Designing a minibinder against a cysteine-rich repeat from Roseibium

Target sequence: MQILRLLSTILAIGTFWIFADASTPAHADMMAACKSEIESKCNGVRKGRGRIAACLYAHPNSLSANCASEVEKLSNSRTTKAVIPSGVWKLSGSQYEGDLIKACGGDARKLCPGVSGNNRNLACLYSRSNQISGTCKQTAEAVMKLLR

Starting binder sequence: SIEMTYEEAEELYMKIMRGMSQDEKEAFAQKVINQAEEYLRENPGDKKLKKQVKALKKLLIFLLVIF

Predicted starting complex, target first:
Amino acid sequence: MQILRLLSTILAIGTFWIFADASTPAHADMMAACKSEIESKCNGVRKGRGRIAACLYAHPNSLSANCASEVEKLSNSRTTKAVIPSGVWKLSGSQYEGDLIKACGGDARKLCPGVSGNNRNLACLYSRSNQISGTCKQTAEAVMKLLR
Amino acid sequence: SIEMTYEEAEELYMKIMRGMSQDEKEAFAQKVINQAEEYLRENPGDKKLKKQVKALKKLLIFLLVIF
Repeated sequence: MQILRLLSTILAIGTFWIFADASTPAHADMMAACKSEIESKCNGVRKGRGRIAACLYAHPNSLSANCASEVEKLSNSRTTKAVIPSGVWKLSGSQYEGDLIKACGGDARKLCPGVSGNNRNLACLYSRSNQISGTCKQTAEAVMKLLR
Repeated sequence: SIEMTYEEAEELYMKIMRGMSQDEKEAFAQKVINQAEEYLRENPGDKKLKKQVKALKKLLIFLLVIF
């Protein structure tokens, strides 16, 4: 009787779920809080690999107060740190900062206008990695791998 | 009871979807949602379950769009 209602999500990989707390959908409410910013600042950003999250992180001054609060929580989450390469947060002040600026400055001016800070520019370029030049892409990937 | 917080469920689903293409993630999420909705239909009037299914759908949409 009750066993049929209690399925382990580990055993039912891809087939079932269990929730304890429906009152804390804070990250799910991020969709509503950030809808306008996703549509305006992250237009053309492909879903997946944390690209929308990286894009929102890159534009802190363009976010409403509610969206900015959700993005701050998101940027500190374990999920974000597992999905987005750690080099995005470690570039500024690193030995590789100059190499990235040299390789990617043009791409940043073209694709990331108004983005301030080298970590935020790398986040923006990461979110648009299908649109950056080959030289920038190679350098950004190497730098993010070295900064793990 | 095997219940988890929203944050624990988020981490679990991200671990399950690790390595999936975007198309595979969407198919997986739809399968989970369909199963949850079927379970809700078998338990009409369960208001706690209805809230849980709504929260599950919001969580999966969030993971697909943001991550």

All structures here are predicted, and every statement about binding is computed from them rather than measured.

1. The first candidate is E3D/I16L/I66S/F67N. Binder Glu3 lies against target Phe19 and Ala20, while binder Ile16 has no steady contact. Binder Ile66 meets target Met31, Ile52, Ala53 and Leu74, and binder Phe67 meets target Leu74, Thr79, Thr80 and Val83. Predicted binding worsens sharply, so the parent sequence, meaning the best design so far, stays. No reliable bound arrangement emerges. Placing two small polar residues against a largely nonpolar surface is a likely cause, though no change is isolated.

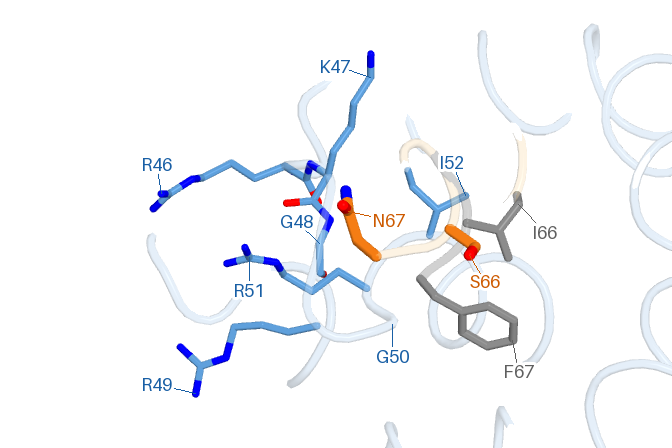
I66S/F67N is laid onto the parent's pose near target Arg49, Gly50 and Ile52, with old side chains gray, new ones orange and target residues blue. Here and below, any dashes link polar atoms that lie close in one sampled model; the text follows the consensus of the predictions, so the two can differ.

2. I61E changes a position in binder helix 3 that has no steady target contact. The predicted outcome is a gain of affinity, and this candidate becomes the parent sequence. Glu61 rests against target Met31. Glutamate may suit the edge of an interface, where its methylene groups can touch methionine while its charge stays in water.

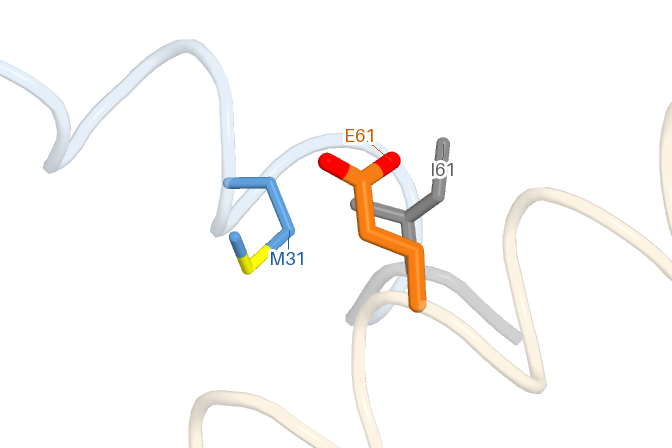
I61E is shown beside target Met31.

3. V65N replaces a helix 3 valine that leans on target Met31. Modelled binding strength seems far lower than for the parent sequence. Asn65 still touches that methionine and adds a hydrogen bond to target Lys47, while binder Tyr6 loses target Pro25. The new bond probably fails to repay the cost of pulling an amide out of water.

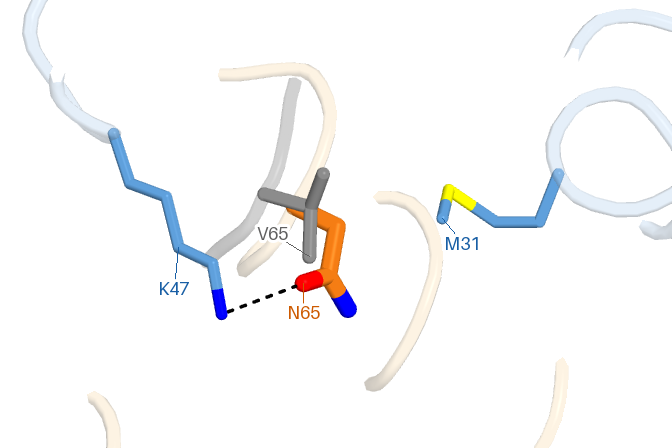
V65N is shown with target Met31 and Lys47.

4. A9M/E10V/Y39R/I66F alters two noncontacting positions, 9 and 39, along with Glu10, which hydrogen-bonds to target His27 and Thr79, and Ile66, which sits among target Met30, Met31, Ile52, Ala53 and Leu74. Predicted affinity stands far below that of the parent sequence. The binder shifts, and Val10 loses the hydrogen bonds. Phe66 loses target Leu74, and its backbone bond moves from target Ala53 to Gly50. Lost polar bonds and an oversized ring may both contribute.

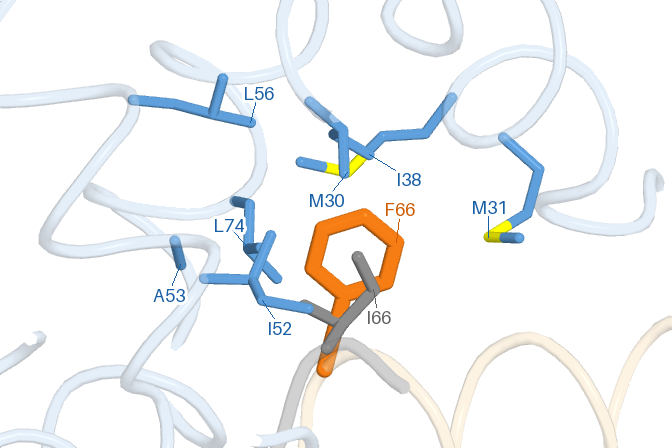
I66F is shown among target Met30, Met31, Ile52, Ala53 and Leu74.

5. I2T changes a binder loop residue that only grazes target Trp17. Predicted binding holds, and the parent sequence is kept. Thr2 brushes target Trp17, Ile18 and Phe19, contacts that appear too light to matter.

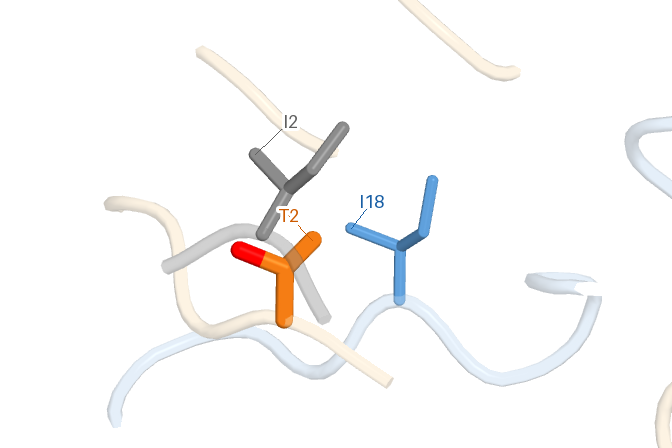
I2T is shown near target Ile18, with the old binder laid onto the new pose.

6. In K31D/L56F/F62M/L64E, the main contact at stake is that of binder Phe62 with target His27, Met30 and Leu74. Binder Leu56 grazes target Ile18 and Phe19, binder Leu64 grazes target Lys47 and Gly48, and binder Lys31 has no steady partner. The predicted outcome is a large loss of affinity. The binder cannot be placed with confidence, so the contacts do not reveal which change is responsible.

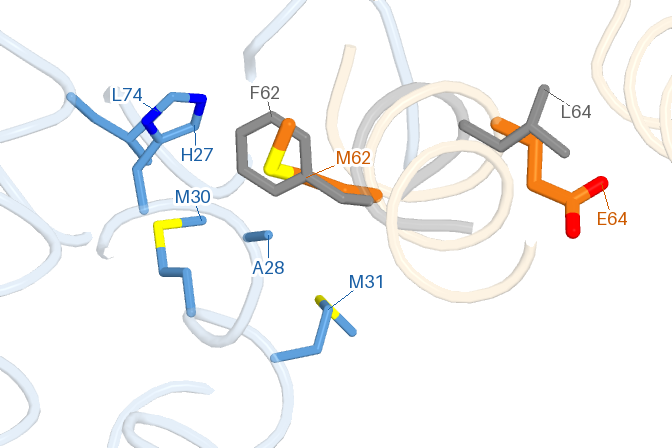
F62M/L64E is shown with target His27, Met30, Met31 and Leu74.

7. M4I/E11L/L12I/L56V replaces Met4, which touches target Ile18, and Glu11, which forms a salt bridge with target Arg78, plus two leucines with only glancing contacts. Computed binding strength seems lower than for the parent sequence. Ile4 gains backbone hydrogen bonds to target Phe19 and Asp21, and binder Ile12 and Val56 reach target Ile18 and Trp17, respectively. Leu11 touches target Arg78 but cannot pair with its charge, a loss that may outweigh these additions.

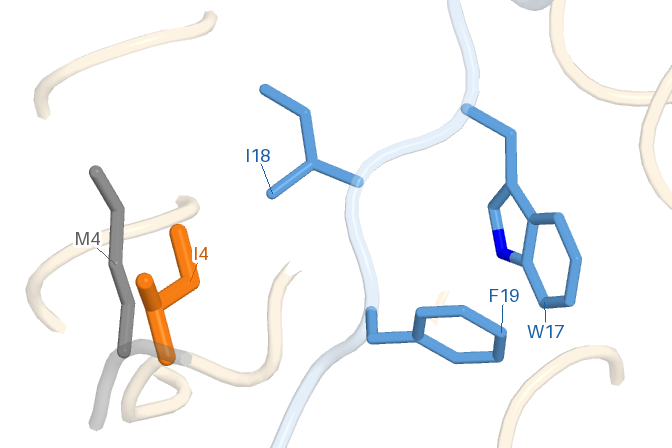
M4I is shown with target Trp17, Ile18 and Phe19.

8. I66Y alters only the isoleucine at the end of helix 3, nestled among target Met30, Met31, Ile52, Ala53 and Leu74. Expected affinity stands far below that of the parent sequence. No dependable pose results. This nonpolar pocket probably has neither room for an aromatic ring nor a good partner for a hydroxyl, which also fits candidate 4.

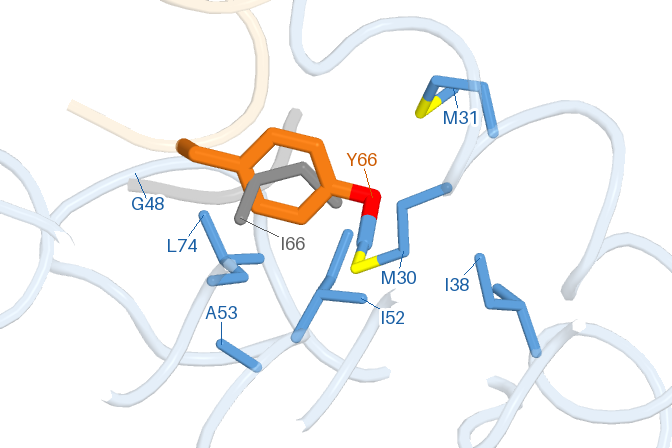
I66Y is shown among target Met30, Met31, Ile52, Ala53 and Leu74.

9. Y6M/A9Q/A36S/I66L changes the same isoleucine, two noncontacting alanines, and Tyr6, which lies on target Pro25 and His27 and hydrogen-bonds to the backbone of target Ala28. Predicted binding worsens. Met6 keeps only the proline among those partners, and Leu66 loses target Met31 and the backbone bond to target Ala53. New contacts from binder Gln9 and Ser36 around target Trp17 to Ala20 apparently do not compensate. Side-chain shape may matter as well as hydrophobicity.

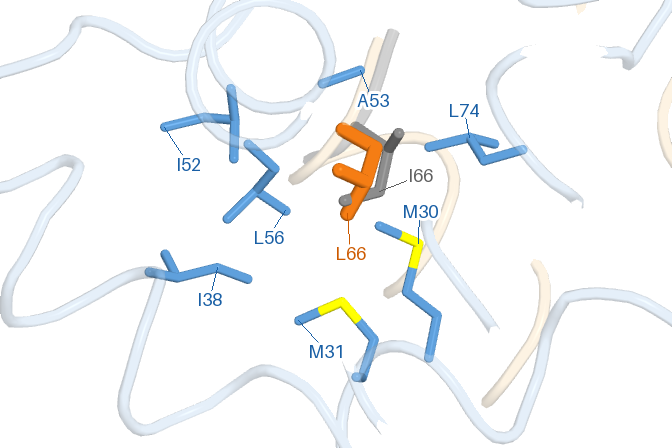
I66L is shown among target Met30, Met31, Ile52, Ala53 and Leu74.

10. L59M replaces a helix 3 leucine with no lasting target contact. The predicted outcome is a large loss of affinity. Met59 reaches target Phe19 and binder Lys58 gains a salt bridge with target Asp29, while binder Tyr6 loses target His27. These contacts do not explain so large a drop; perhaps leucine supports the binder's own fold.

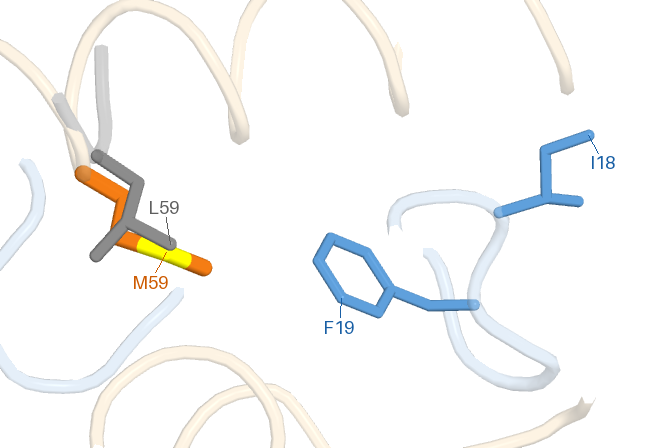
L59M is shown with target Ile18 and Phe19.

11. I16K changes a helix 1 residue that, in the current parent, rests on target Leu7 and Ile10. Modelled binding strength seems lower than for the parent sequence. Lys16 makes no steady contact, and the binder shifts. A charged side chain is probably a poor match for these two aliphatic partners.

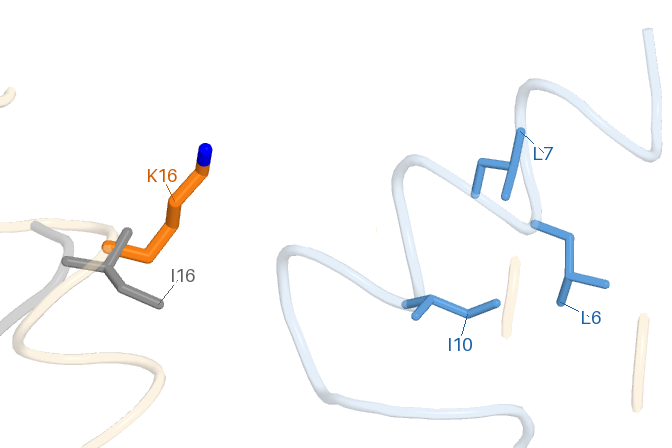
I16K is shown with target Leu6, Leu7 and Ile10.

12. M14F/Y39F/A55L/F62V replaces Met14, which touches target Thr79, and Phe62, which touches target His27, Met30 and Leu74. Binder Tyr39 and Ala55 have no steady partners. Predicted affinity stands above that of the parent sequence, and all four changes carry forward alongside I61E. In a shifted pose, Phe14 spans target Thr79 and Val83, and Leu55 reaches target Pro25. Binder Val62 only skims the target, and Phe39 still has no partner. Added nonpolar contact at 14 and 55 may outweigh what is lost at 62, but no single change can be credited.

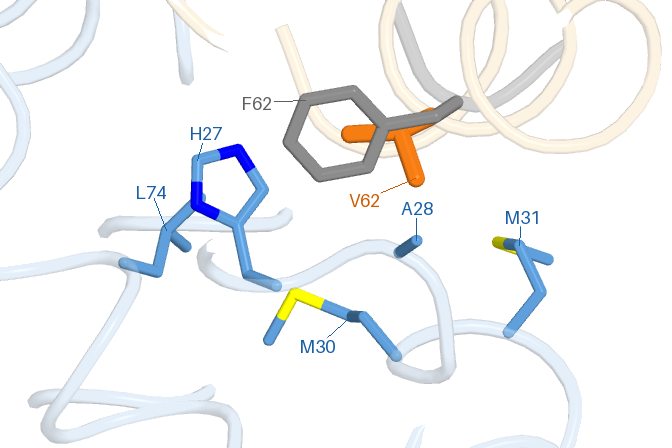
F62V is shown with target His27, Ala28, Met30, Met31 and Leu74.

13. E3K/R18Q/V32F/L59E alters Glu3, which brushes target Phe19, and three binder residues without steady contacts. Predicted binding worsens greatly. No convincing complex forms in the model. A bulky ring at 32 or a charge at 59 could disturb packing between the binder's helices, the latter in keeping with candidate 10.

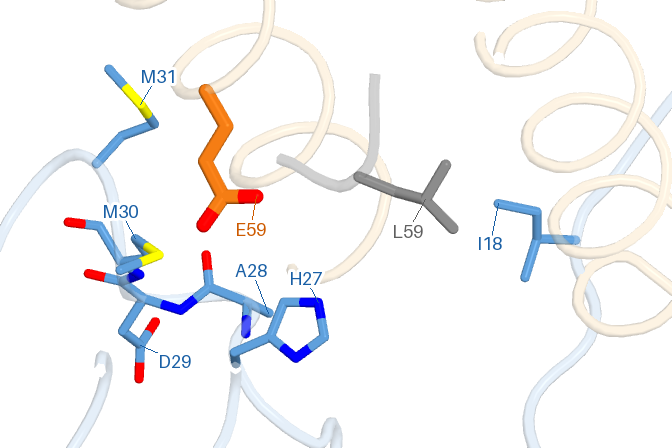
L59E is laid onto the parent's pose near target Ile18, His27, Asp29 and Met30.

14. E7D/L12Q/F28L/E61T replaces Glu7, which hydrogen-bonds to the backbone of target Arg78, and Glu61, which touches target Met31. Binder Leu12 and Phe28 lack steady contacts. The predicted outcome is a loss of affinity. Thr61 keeps target Met31 and Leu28 finds target Ile10, but Asp7 only grazes the arginine. Aspartate, one carbon shorter, may be unable to make the hydrogen bond, though the other changes could share the blame.

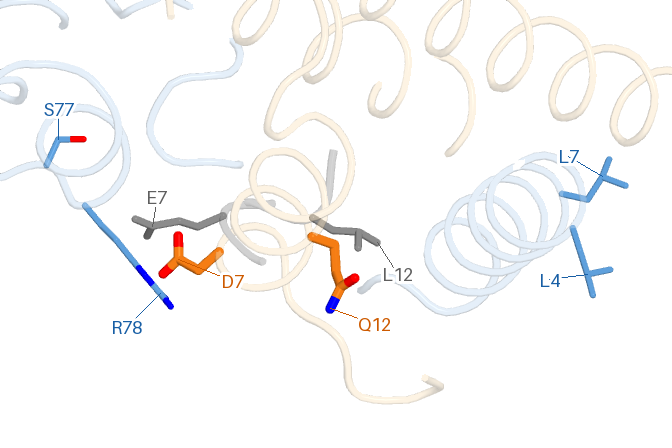
E7D/L12Q is shown with target Leu4, Leu7, Ser77 and Arg78.

15. R18K/Q22A/E26R/F28M involves two helix 2 residues that engage target Lys47, Gln22 by packing and Glu26 by a salt bridge. Binder Arg18 and Phe28 have no steady partners. Computed binding strength seems far lower than for the parent sequence. The binder's placement becomes uncertain. Arg26 would put a positive charge beside the lysine, so repulsion is a plausible contributor.

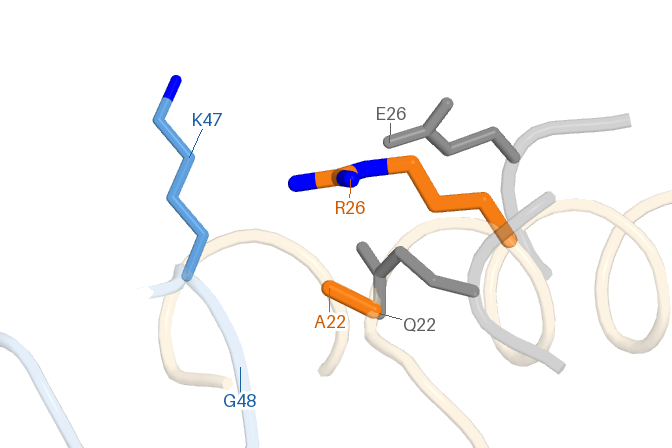
Q22A/E26R is shown with target Lys47 and Gly48.

16. I2V changes binder Ile2, which has no steady contact in the current parent. Expected affinity stands about level with that of the parent sequence, which is retained. Val2 lightly brushes target Ile18. As with threonine, the position seems to contribute little.

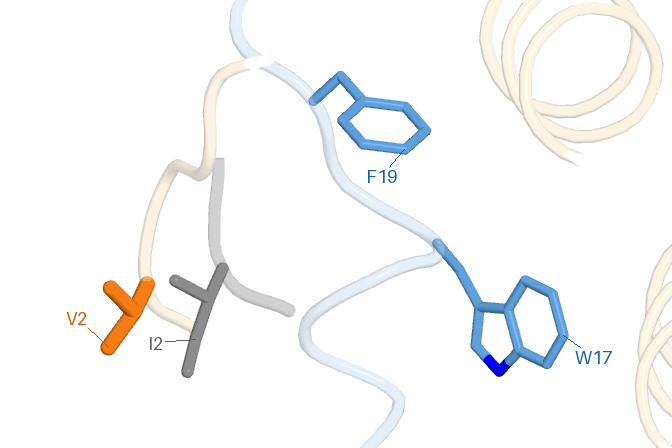
I2V is shown with target Trp17 and Phe19.

17. Y6D replaces the helix 1 tyrosine that lies across target Pro25, His27 and Ala28. Predicted binding worsens markedly. Asp6 touches target Thr24 instead, and the pose shifts, with binder Ile66 losing target Leu74 and binder Phe67 losing target Val83. The broad ring probably braces the binder against this target loop and helps keep distant contacts aligned.

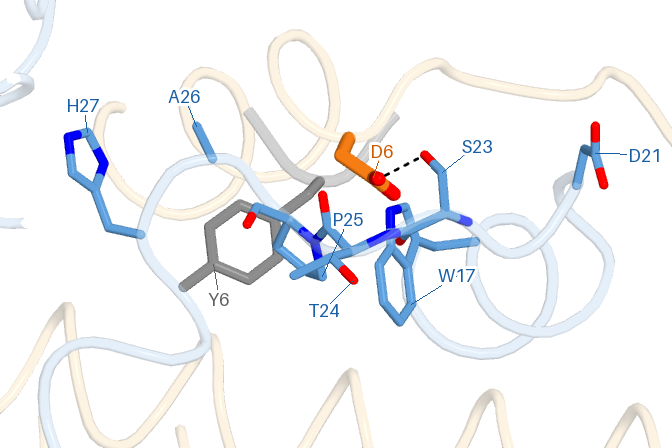
Y6D is shown with target Thr24, Pro25, Ala26 and His27.

18. K50R changes a helix 3 lysine with no steady target partner. The predicted outcome is essentially no change in affinity, and the parent sequence stays. Arg50 finds no partner either, as is reasonable for a swap that preserves charge away from the interface.

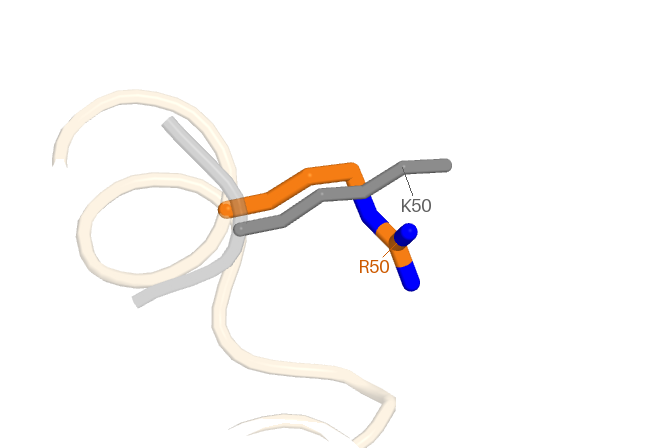
K50R is shown with no target residue close enough to draw.

19. F67T replaces the binder's terminal residue, which rests on target Leu74, Thr79, Thr80 and Val83 and makes backbone hydrogen bonds with target Arg49 and Gly50. Modelled binding strength seems far lower than for the parent sequence. No trustworthy pose remains. Threonine, like asparagine in candidate 1, is probably too small and polar to cover this patch and hold the backbone in place.

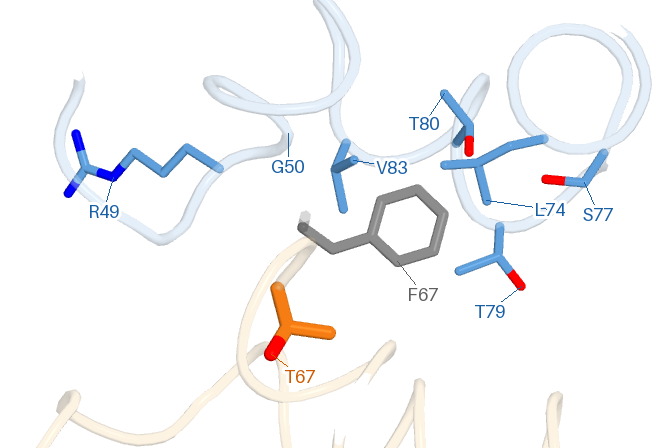
F67T is shown with target Arg49, Gly50, Leu74, Thr79, Thr80 and Val83.

The best design overall is candidate 12, which carries M14F/Y39F/A55L/I61E/F62V relative to the start. Its predicted binding is far better than that of the starting binder, and its interface is modelled with confidence.

Final binder sequence: SIEMTYEEAEELYFKIMRGMSQDEKEAFAQKVINQAEEFLRENPGDKKLKKQVKLLKKLLEVLLVIF

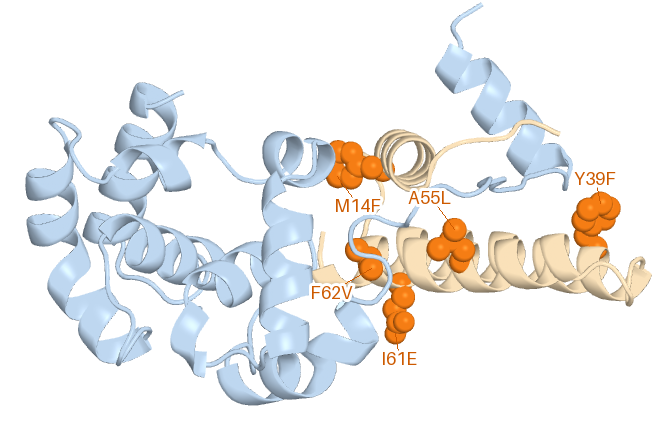
The whole final complex is shown with the target pale blue, the binder pale orange and side chains that differ from the start as orange spheres.

The predictions favor a binder with a hydrophobic C-terminal anchor. Val65 lies on target Met31, Ile66 fits among target Met30, Met31, Ala53 and Leu74, and Phe67 covers target Leu74, Thr79, Thr80 and Val83, with backbone hydrogen bonds securing the last two binder residues. Single changes also support tyrosine at 6 against the target's Pro25 loop, glutamate over isoleucine at 61, and leucine at 59, despite its lack of steady contact. Phe14 and Leu55 add nonpolar contact, though they are favored only as part of a group.

Around these anchors, the predictions favor keeping binder Glu7 and Glu11 by target Arg78, binder Glu10 by target His27 and Thr79, and binder Glu26 by target Lys47, on evidence from combined changes. Binder Lys58 also pairs with target Asp29 in the final model, and binder positions 2 and 50 tolerate the substitutions tried. The changes to avoid, by these predictions, are small polar or charged residues at 6, 65 and 67, an aromatic ring at 66, methionine at 59 and lysine at 16.